Researcher: A phenylalanine on a loop stands out in this site on bacterial holo-[acyl-carrier-protein] synthase, alongside helices and a strand that mix hydrophobic and charged residues.

The target sequence is: MVAGVGVDLVVVGRVEAALKRWGERLTGRLFTSREREEAARSPHPSASLAARFAAKEAFLKALGSGLFQVPFREIEVIREPSGRPRLELHGSAARLCREKGVKGVHLSLSHDGGVAIAVVVLEV

The binder is a nanobody, numbered sequentially rather than by an antibody scheme, and it starts as: QLQLVESGGGLVQAGGSLRLSCTASGSTMVMGWFRQGPGKEREFVAVIRVYLGRTYYVDSVKGRFTISRDNAKNTLYLQMNSLKSEDTAVYYCAAKGWVDDDFIYWGKGTRVTVSS

Here is the predicted structure of the unmutated complex.
Amino acid sequence: MVAGVGVDLVVVGRVEAALKRWGERLTGRLFTSREREEAARSPHPSASLAARFAAKEAFLKALGSGLFQVPFREIEVIREPSGRPRLELHGSAARLCREKGVKGVHLSLSHDGGVAIAVVVLEV
Amino acid sequence: QLQLVESGGGLVQAGGSLRLSCTASGSTMVMGWFRQGPGKEREFVAVIRVYLGRTYYVDSVKGRFTISRDNAKNTLYLQMNSLKSEDTAVYYCAAKGWVDDDFIYWGKGTRVTVSS
């Protein structure tokens, strides 16, 4: 049964501007070292980070709680060998999912034309 | 050491409007407004992720309150419209530290009283 759906849309240029202004303090707060390393190897690092930001926002929107209390690093975007993205949850993000009885977390990402989008579906 | 100073509280009639301000002594990535009504626990009202301007509201204020920030002035605002008696509270400005997951910086608060 679907327990929540979240969508987030991020303009890549706005992420680029934020990274220019805030630097490593922003990336270190929002992304794991694995996420930063994967994005740096991407042909479009800012688009990769924007998609990951959108995924974390979409997850919190789908969950409906923890929107500003859950550290974004606890909502880790993982690329499977196939290239398929999924979320790996840690700490308080994982705890909130357990408390809400979430049994499945599904993620889809896309980007085009300077915009990244993420959709998250939670099932119970 | 981040310091937060609120202003703009006061007495207002139900249905009226009020704008709160919070001046911060430095920059931070996440700021918000919290409130504590008589005999109640402190609750979040609105939060802004300053770096991308993303905002979040408690359901009871959605459509009535607007959080915003003037980055040049390090000033956080809360525009409160269509005020109800249930909005009566002390309103606190709060911020997260650069590495902190919790709101650890707090102002002294400004009182808002909504009369019937």
């Amino acid at each position: 049964m679907v327990a929540g759906v979240g969508v987030d849309l991020v303009v890549v240029g706005r992420v680029e501007a934020a990274l220019k202004r805030w630097g490593e303090r922003l990336t270190g707060r929002l992304f794991t070292s694995r996420e930063r390393e994967e994005a740096a190897r991407s042909p479009h690092p800012s688009a990769s980070l924007a998609a990951r930001f959108a995924a974390k926002e979409a997850f919190l929107k789908a969950l409906g709680s923890g929107l500003f209390q859950v550290p974004f690093r606890e909502i880790e975007v993982i690329r499977e060998p196939s290239g398929r993205p999924r979320l790996e949850l840690h700490g308080s993000a994982a705890r909130l999912c357990r408390e809400k009885g979430v049994k499945g977390v599904h993620l889809s990402l896309s980007h085009d034309g300077g915009v990244a989008i993420a959709v998250v579906v939670l099932e119970v | 050491q981040l310091q937060l100073v609120e202003s703009g509280g006061g007495l207002v009639q139900a249905g009226g409007s009020l704008r709160l301000s919070c001046t911060a002594s430095g920059s931070t990535m996440v700021m918000g407004w919290f409130r504590q009504g008589p005999g109640k626990e402190r609750e979040f009202v609105a939060v802004i992720r300053v770096y991308l301007g993303r905002t979040y509201y408690v359901d009871s204020v959605k459509g009535r309150f607007t959080i915003s920030r003037d980055n040049a002035k390090n000033t956080l605002y809360l525009q409160m419209n269509s005020l109800k008696s249930e909005d009566t509270a002390v309103y606190y400005c709060a911020a997260k530290g650069w590495v902190d997951d919790d709101f650890i910086y707090w102002g002294k608060g400004t009182r808002v009283t909504v009369s019937s």

What kind of evidence ranks its variants?

Modeller: Every structure and outcome here is computed from a model of the interface, and none is measured. Each trial makes substitutions in the best design so far and is compared with it.

Researcher: What does V47->Y/F103->W do?

Modeller: It is predicted to weaken binding. Both original residues rest against target F68, the loop phenylalanine, and the variant has no reliable placement. Larger rings may crowd that spot, though neither substitution is tested alone.

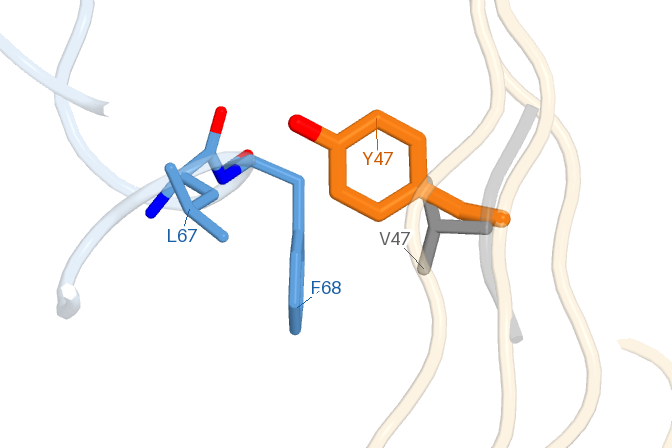
V47->Y is overlaid on the earlier pose near target L67 and F68, with the old side chain gray, the new one orange and target residues blue. Dashes in these pictures mark polar contacts in a single prediction; some don't hold up in repeat predictions, and the text doesn't count them.

Researcher: And Y56->F, at the edge of CDR2?

Modeller: Predicted binding is greatly reduced. Binder Y56 lies against target L67 and hydrogen-bonds to target E57. The variant's pose is uncertain, but phenylalanine lacks only the hydroxyl, which suggests that this bond matters.

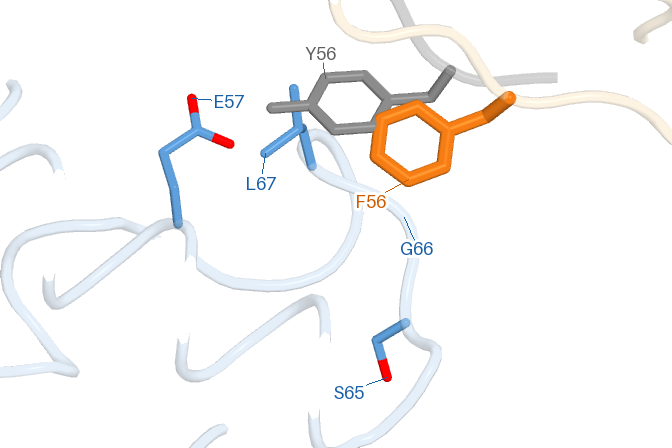
Y56->F is shown with target E57, S65, G66 and L67.

Researcher: How does L52->D/R54->Y fare, within CDR2?

Modeller: It is predicted to diminish binding sharply, and no dependable pose emerges. Binder L52 sits against target R14, V15 and F53, while binder R54 forms a salt bridge with target D8 and bonds to the backbone of target L9. The pair plausibly puts a charge in a greasy patch while removing a favorable charge pairing.

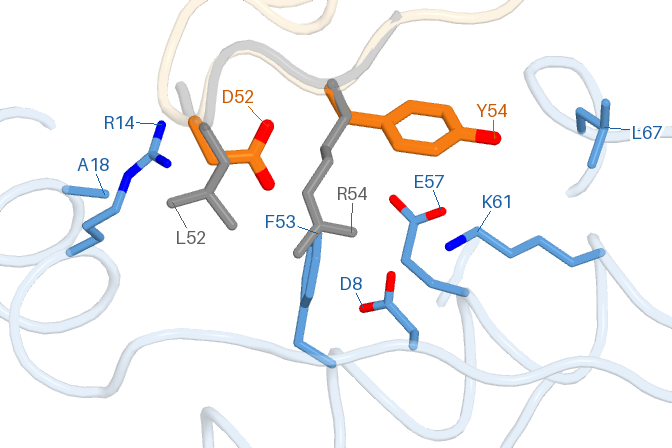
L52->D/R54->Y is overlaid on the earlier pose near target D8, R14 and F53.

Researcher: What about R49->W/Y56->H?

Modeller: The pair is predicted to be deleterious. Binder R49 makes a salt bridge to target E57, bonds to the backbone of target L67 and touches target F72. The new contacts are unclear, but tryptophan cannot supply that charge, and histidine may not reach E57 as tyrosine does.

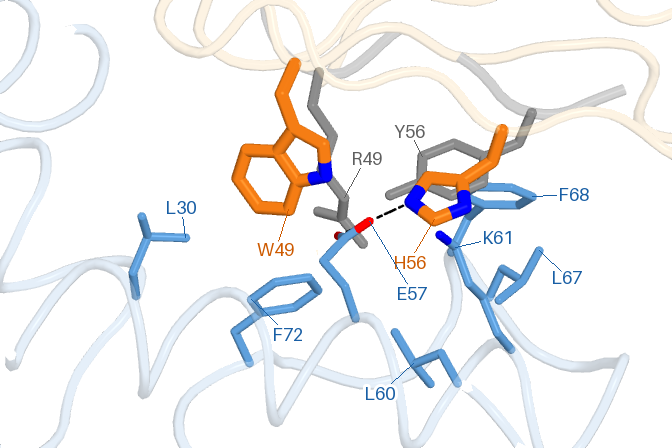
R49->W/Y56->H appears among target E57, L67, F68 and F72.

Researcher: And R49->Y/G97->W, spanning CDR2 and CDR3?

Modeller: Predicted binding is reduced. Binder Y49 leans on target L67 and F68 but loses the salt bridge. Binder G97 has a backbone hydrogen bond to target R29, whereas W97 makes no lasting contact. Elsewhere, binder S27 gains a bond to target R21 and binder K96 loses one to target F68. The lost polar contacts probably outweigh the gains.

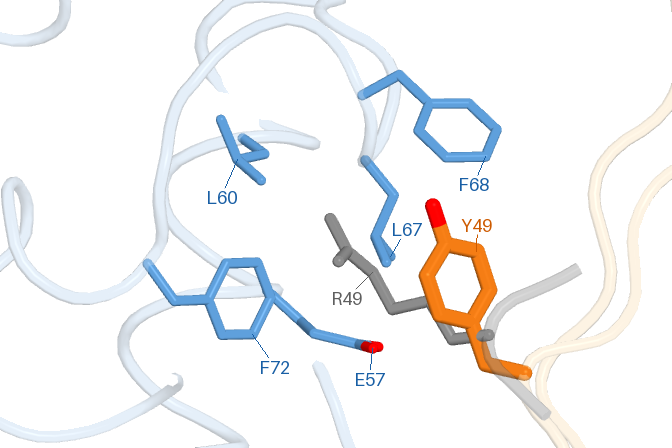
R49->Y is shown with target E57, L67, F68 and F72.

Researcher: What happens with L52->Y?

Modeller: It is predicted to weaken binding substantially. Leucine fits against target R14, V15 and F53, while the tyrosine variant cannot be placed with confidence. A long, rigid ring may fit that space poorly.

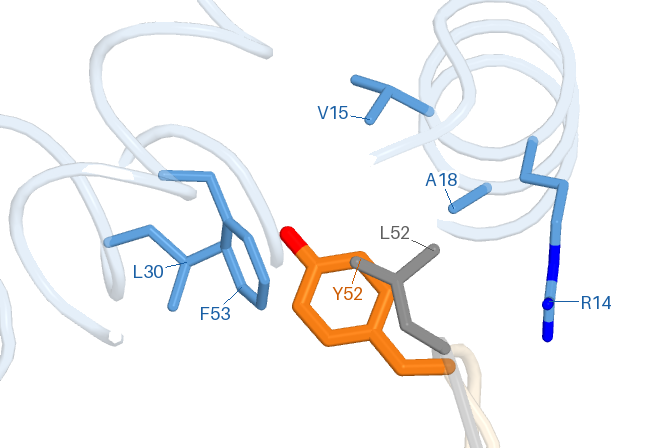
L52->Y is overlaid on the earlier pose beside target R14, V15 and F53.

Researcher: How about V50->I/D102->Y?

Modeller: Predicted binding is improved, and this becomes the best design so far, with both substitutions carried forward. Binder V50 only grazes target W22, and I50 has no persistent contact. In CDR3, Y102 meets target Q69, where D102 had no stable partner. Binder R49 and W98 also gain contact with target F68 and L26 respectively, while binder M29 leaves target W22. The added packing may explain the gain, but neither substitution can take sole credit.

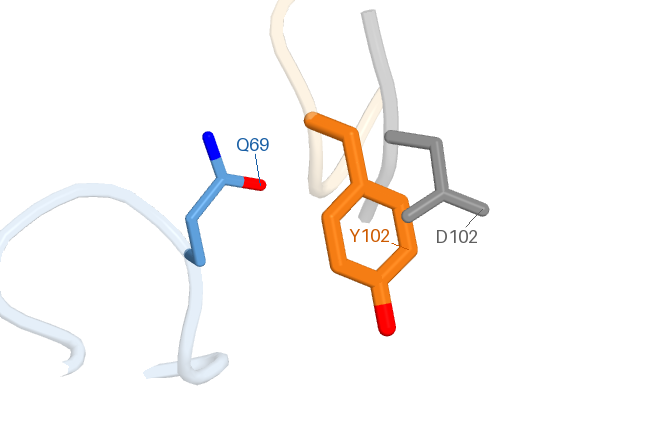
D102->Y is shown beside target Q69.

Researcher: On that background, what does Y51->F/Y56->L do?

Modeller: It is predicted to be strongly deleterious. Binder Y51 nestles against target L26, L30 and F53, and binder Y56 bonds to target E57 while touching target L67 and F68. The variant lacks both hydroxyls and a trustworthy pose. Losing the E57 bond may be enough, judging from Y56->F.

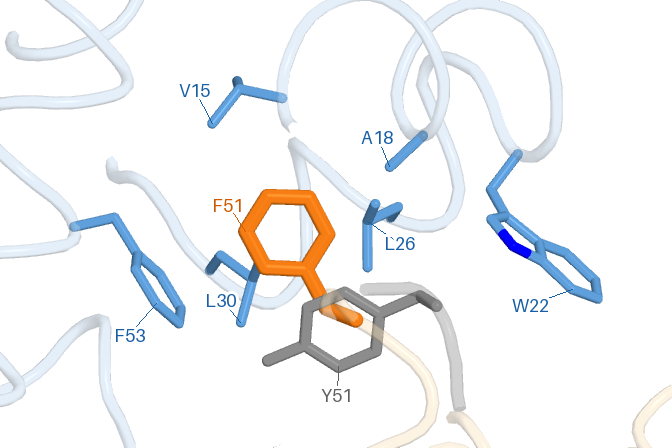
Y51->F appears among target W22, L26, L30 and F53.

Researcher: And Y51->M by itself?

Modeller: Predicted binding drops steeply. Methionine keeps the contacts with target L26, L30 and F53 and adds target V15 and A18. Other packing shifts both ways, including binder Y102 leaving target Q69. The contacts do not readily explain so large a loss; perhaps a flexible chain fills this hydrophobic patch less well than a ring.

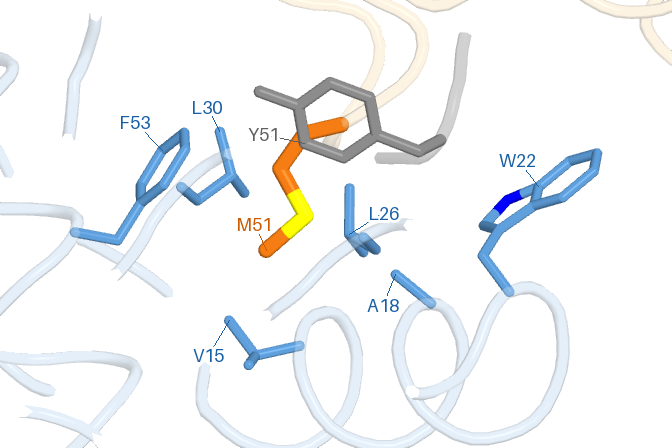
Y51->M is shown with target V15, A18, L26, L30 and F53.

Researcher: What of D100->E, in CDR3?

Modeller: It is predicted to diminish binding greatly. Binder D100 only brushes target R29, and the variant has no clear docking position. Glutamate keeps the charge and adds just one methylene, so the contacts leave this result unexplained.

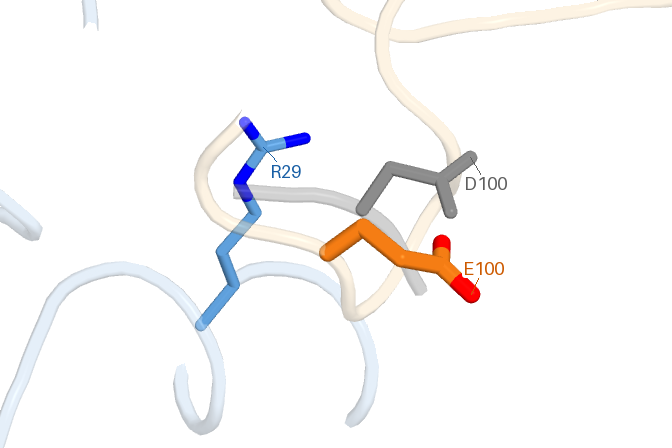
D100->E is shown beside target R29.

Researcher: How does Y56->K compare?

Modeller: Predicted binding is much weaker, with the pose unresolved. Lysine could in principle pair with target E57, but it lacks the ring that tyrosine lays against target L67 and F68. An opposite charge alone seems a poor replacement for a hydroxyl held on a rigid ring.

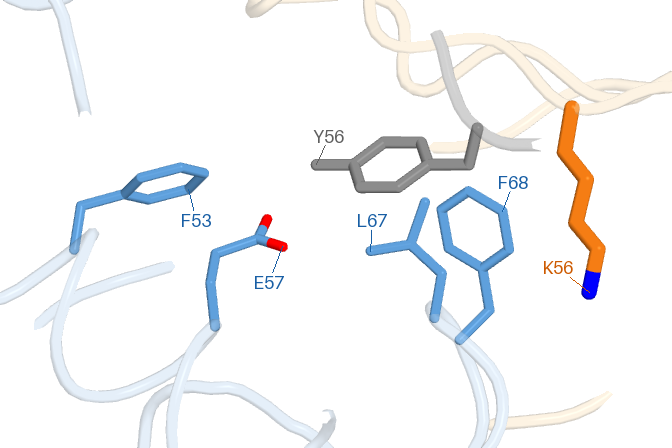
Y56->K appears with target F53, E57, L67 and F68.

Researcher: What comes of L52->Y/W98->M?

Modeller: This trial is predicted to weaken binding. Binder Y52 keeps target R14 and V15, reaches target V10 and hydrogen-bonds to target V11 and R14, but gives up leucine's contact with target F53. Binder M98 retains target W22 and R25, while losing tryptophan's contact with target L26 and its backbone bond to target R29. The new bonds apparently do not repay these losses.

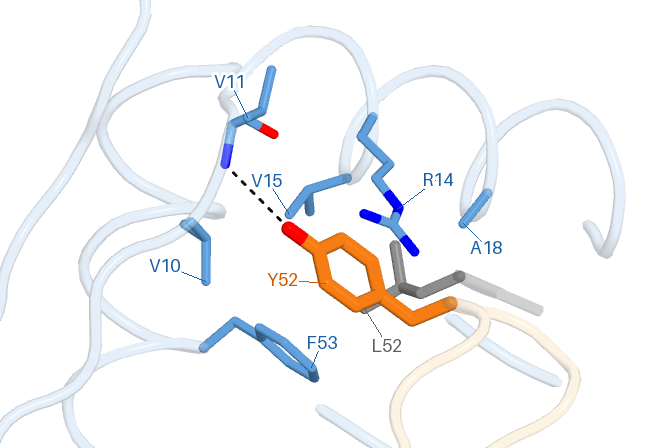
L52->Y is shown with target V10, V11, R14, V15 and F53.

Researcher: And R49->L/R54->Q?

Modeller: A large reduction in binding is predicted. These binder arginines pair with target E57 and D8 respectively, and neither neutral replacement can form a salt bridge. That is a likely cause, although the variant's placement is too uncertain to show it.

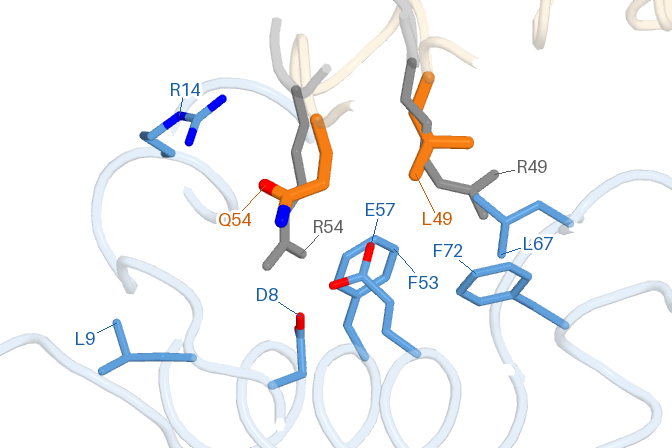
R49->L/R54->Q appears with target D8, L9, E57 and L67.

Researcher: What is the result for Y51->R/L52->G?

Modeller: It is predicted to be highly deleterious, leaving no convincing pose. The original pair covers target V15, L26, L30 and F53. Arginine brings charge to this nonpolar surface and glycine removes a side chain, so both may undermine the packing.

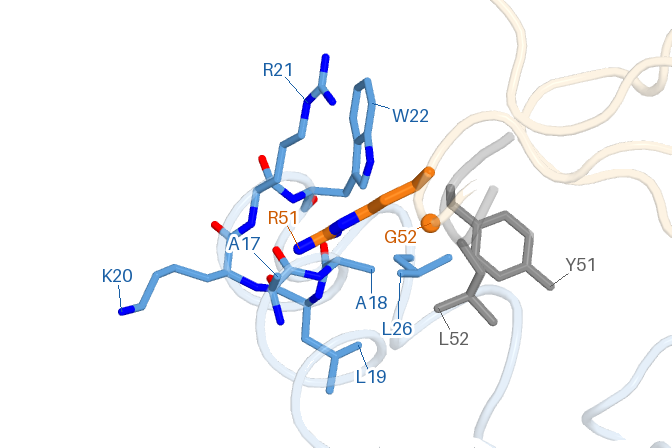
Y51->R/L52->G is overlaid on the earlier pose near target A18, R21, W22 and L26.

Researcher: How about R49->K/L52->N?

Modeller: Predicted binding is severely reduced, and the new contacts cannot be assigned. Lysine keeps the charge but may not link target E57 and the L67 backbone as arginine's broad tip does. Asparagine puts a polar amide where leucine meets target V15 and F53. Either or both could be responsible.

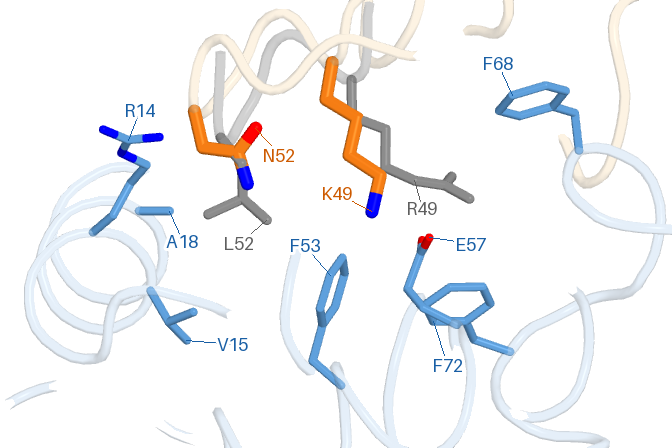
R49->K/L52->N is overlaid on the earlier pose near target V15, F53, E57 and F72.

Researcher: What does K96->I do, in CDR3?

Modeller: It is predicted to boost binding greatly and is carried forward. Binder K96 hydrogen-bonds to the backbone of target F68, whereas I96 packs against that residue. Binder V30 and F34 also come into contact with F68, and binder F44 reaches target L67. Meanwhile binder R49 and Y56 leave F68, and binder D101 leaves target P71. Replacing a charge with a branched hydrocarbon seems to give the phenylalanine a better hydrophobic pocket.

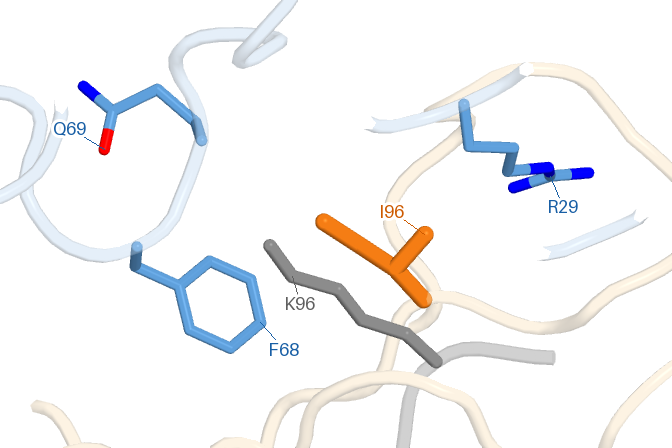
K96->I is shown with target R29, F68 and Q69.

Researcher: Which design ranks highest overall?

Modeller: The one carrying V50->I/K96->I/D102->Y. Its predicted binding is much improved over the start, and its interface is modelled with confidence.

Its sequence is: QLQLVESGGGLVQAGGSLRLSCTASGSTMVMGWFRQGPGKEREFVAVIRIYLGRTYYVDSVKGRFTISRDNAKNTLYLQMNSLKSEDTAVYYCAAIGWVDDYFIYWGKGTRVTVSS

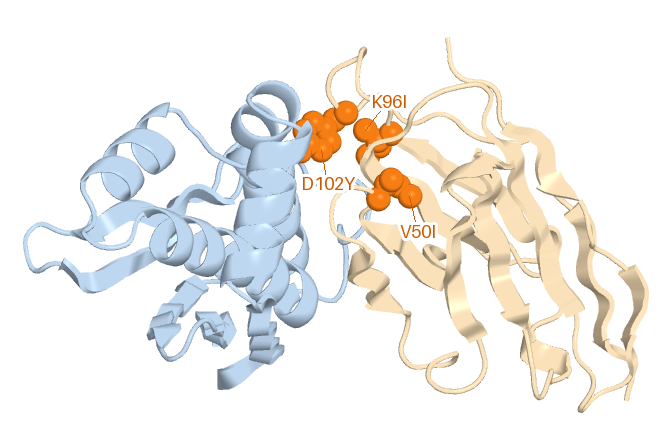
The whole final complex shows the target in pale blue and the binder in pale orange, with the side chains of V50->I/K96->I/D102->Y as orange spheres.

Researcher: So what does this target want from a binder?

Modeller: The predictions favor a hydrophobic enclosure for target F68, formed here by binder V30, F34, F44, V47, A94, I96 and I104. Isoleucine in place of lysine at 96 is the only gain isolated to one substitution. More bulk is not automatically helpful there, since enlarging binder positions 47 and 103 together is predicted to be deleterious.

On the target's helices, they favor binder Y51 and L52, an aromatic ring beside a compact aliphatic chain. Binder W98 covers target W22, R25 and L26, and the backbones of binder G97 and W98 bond to target R29. Binder Y102, favored together with I50, ends up against target P71 and bonded to the R29 backbone.

For the target's acidic D8 and E57, they favor arginines at binder positions 54 and 49, though these are only varied alongside other positions, and a tyrosine at 56 whose hydroxyl reaches both acids in the final model.

They argue against removing that hydroxyl, neutralizing the arginines, putting methionine at 51 or tyrosine at 52, or bringing charge to those two positions. Even lengthening binder D100 is predicted to be costly, so a conservative substitution at a peripheral contact cannot be assumed neutral.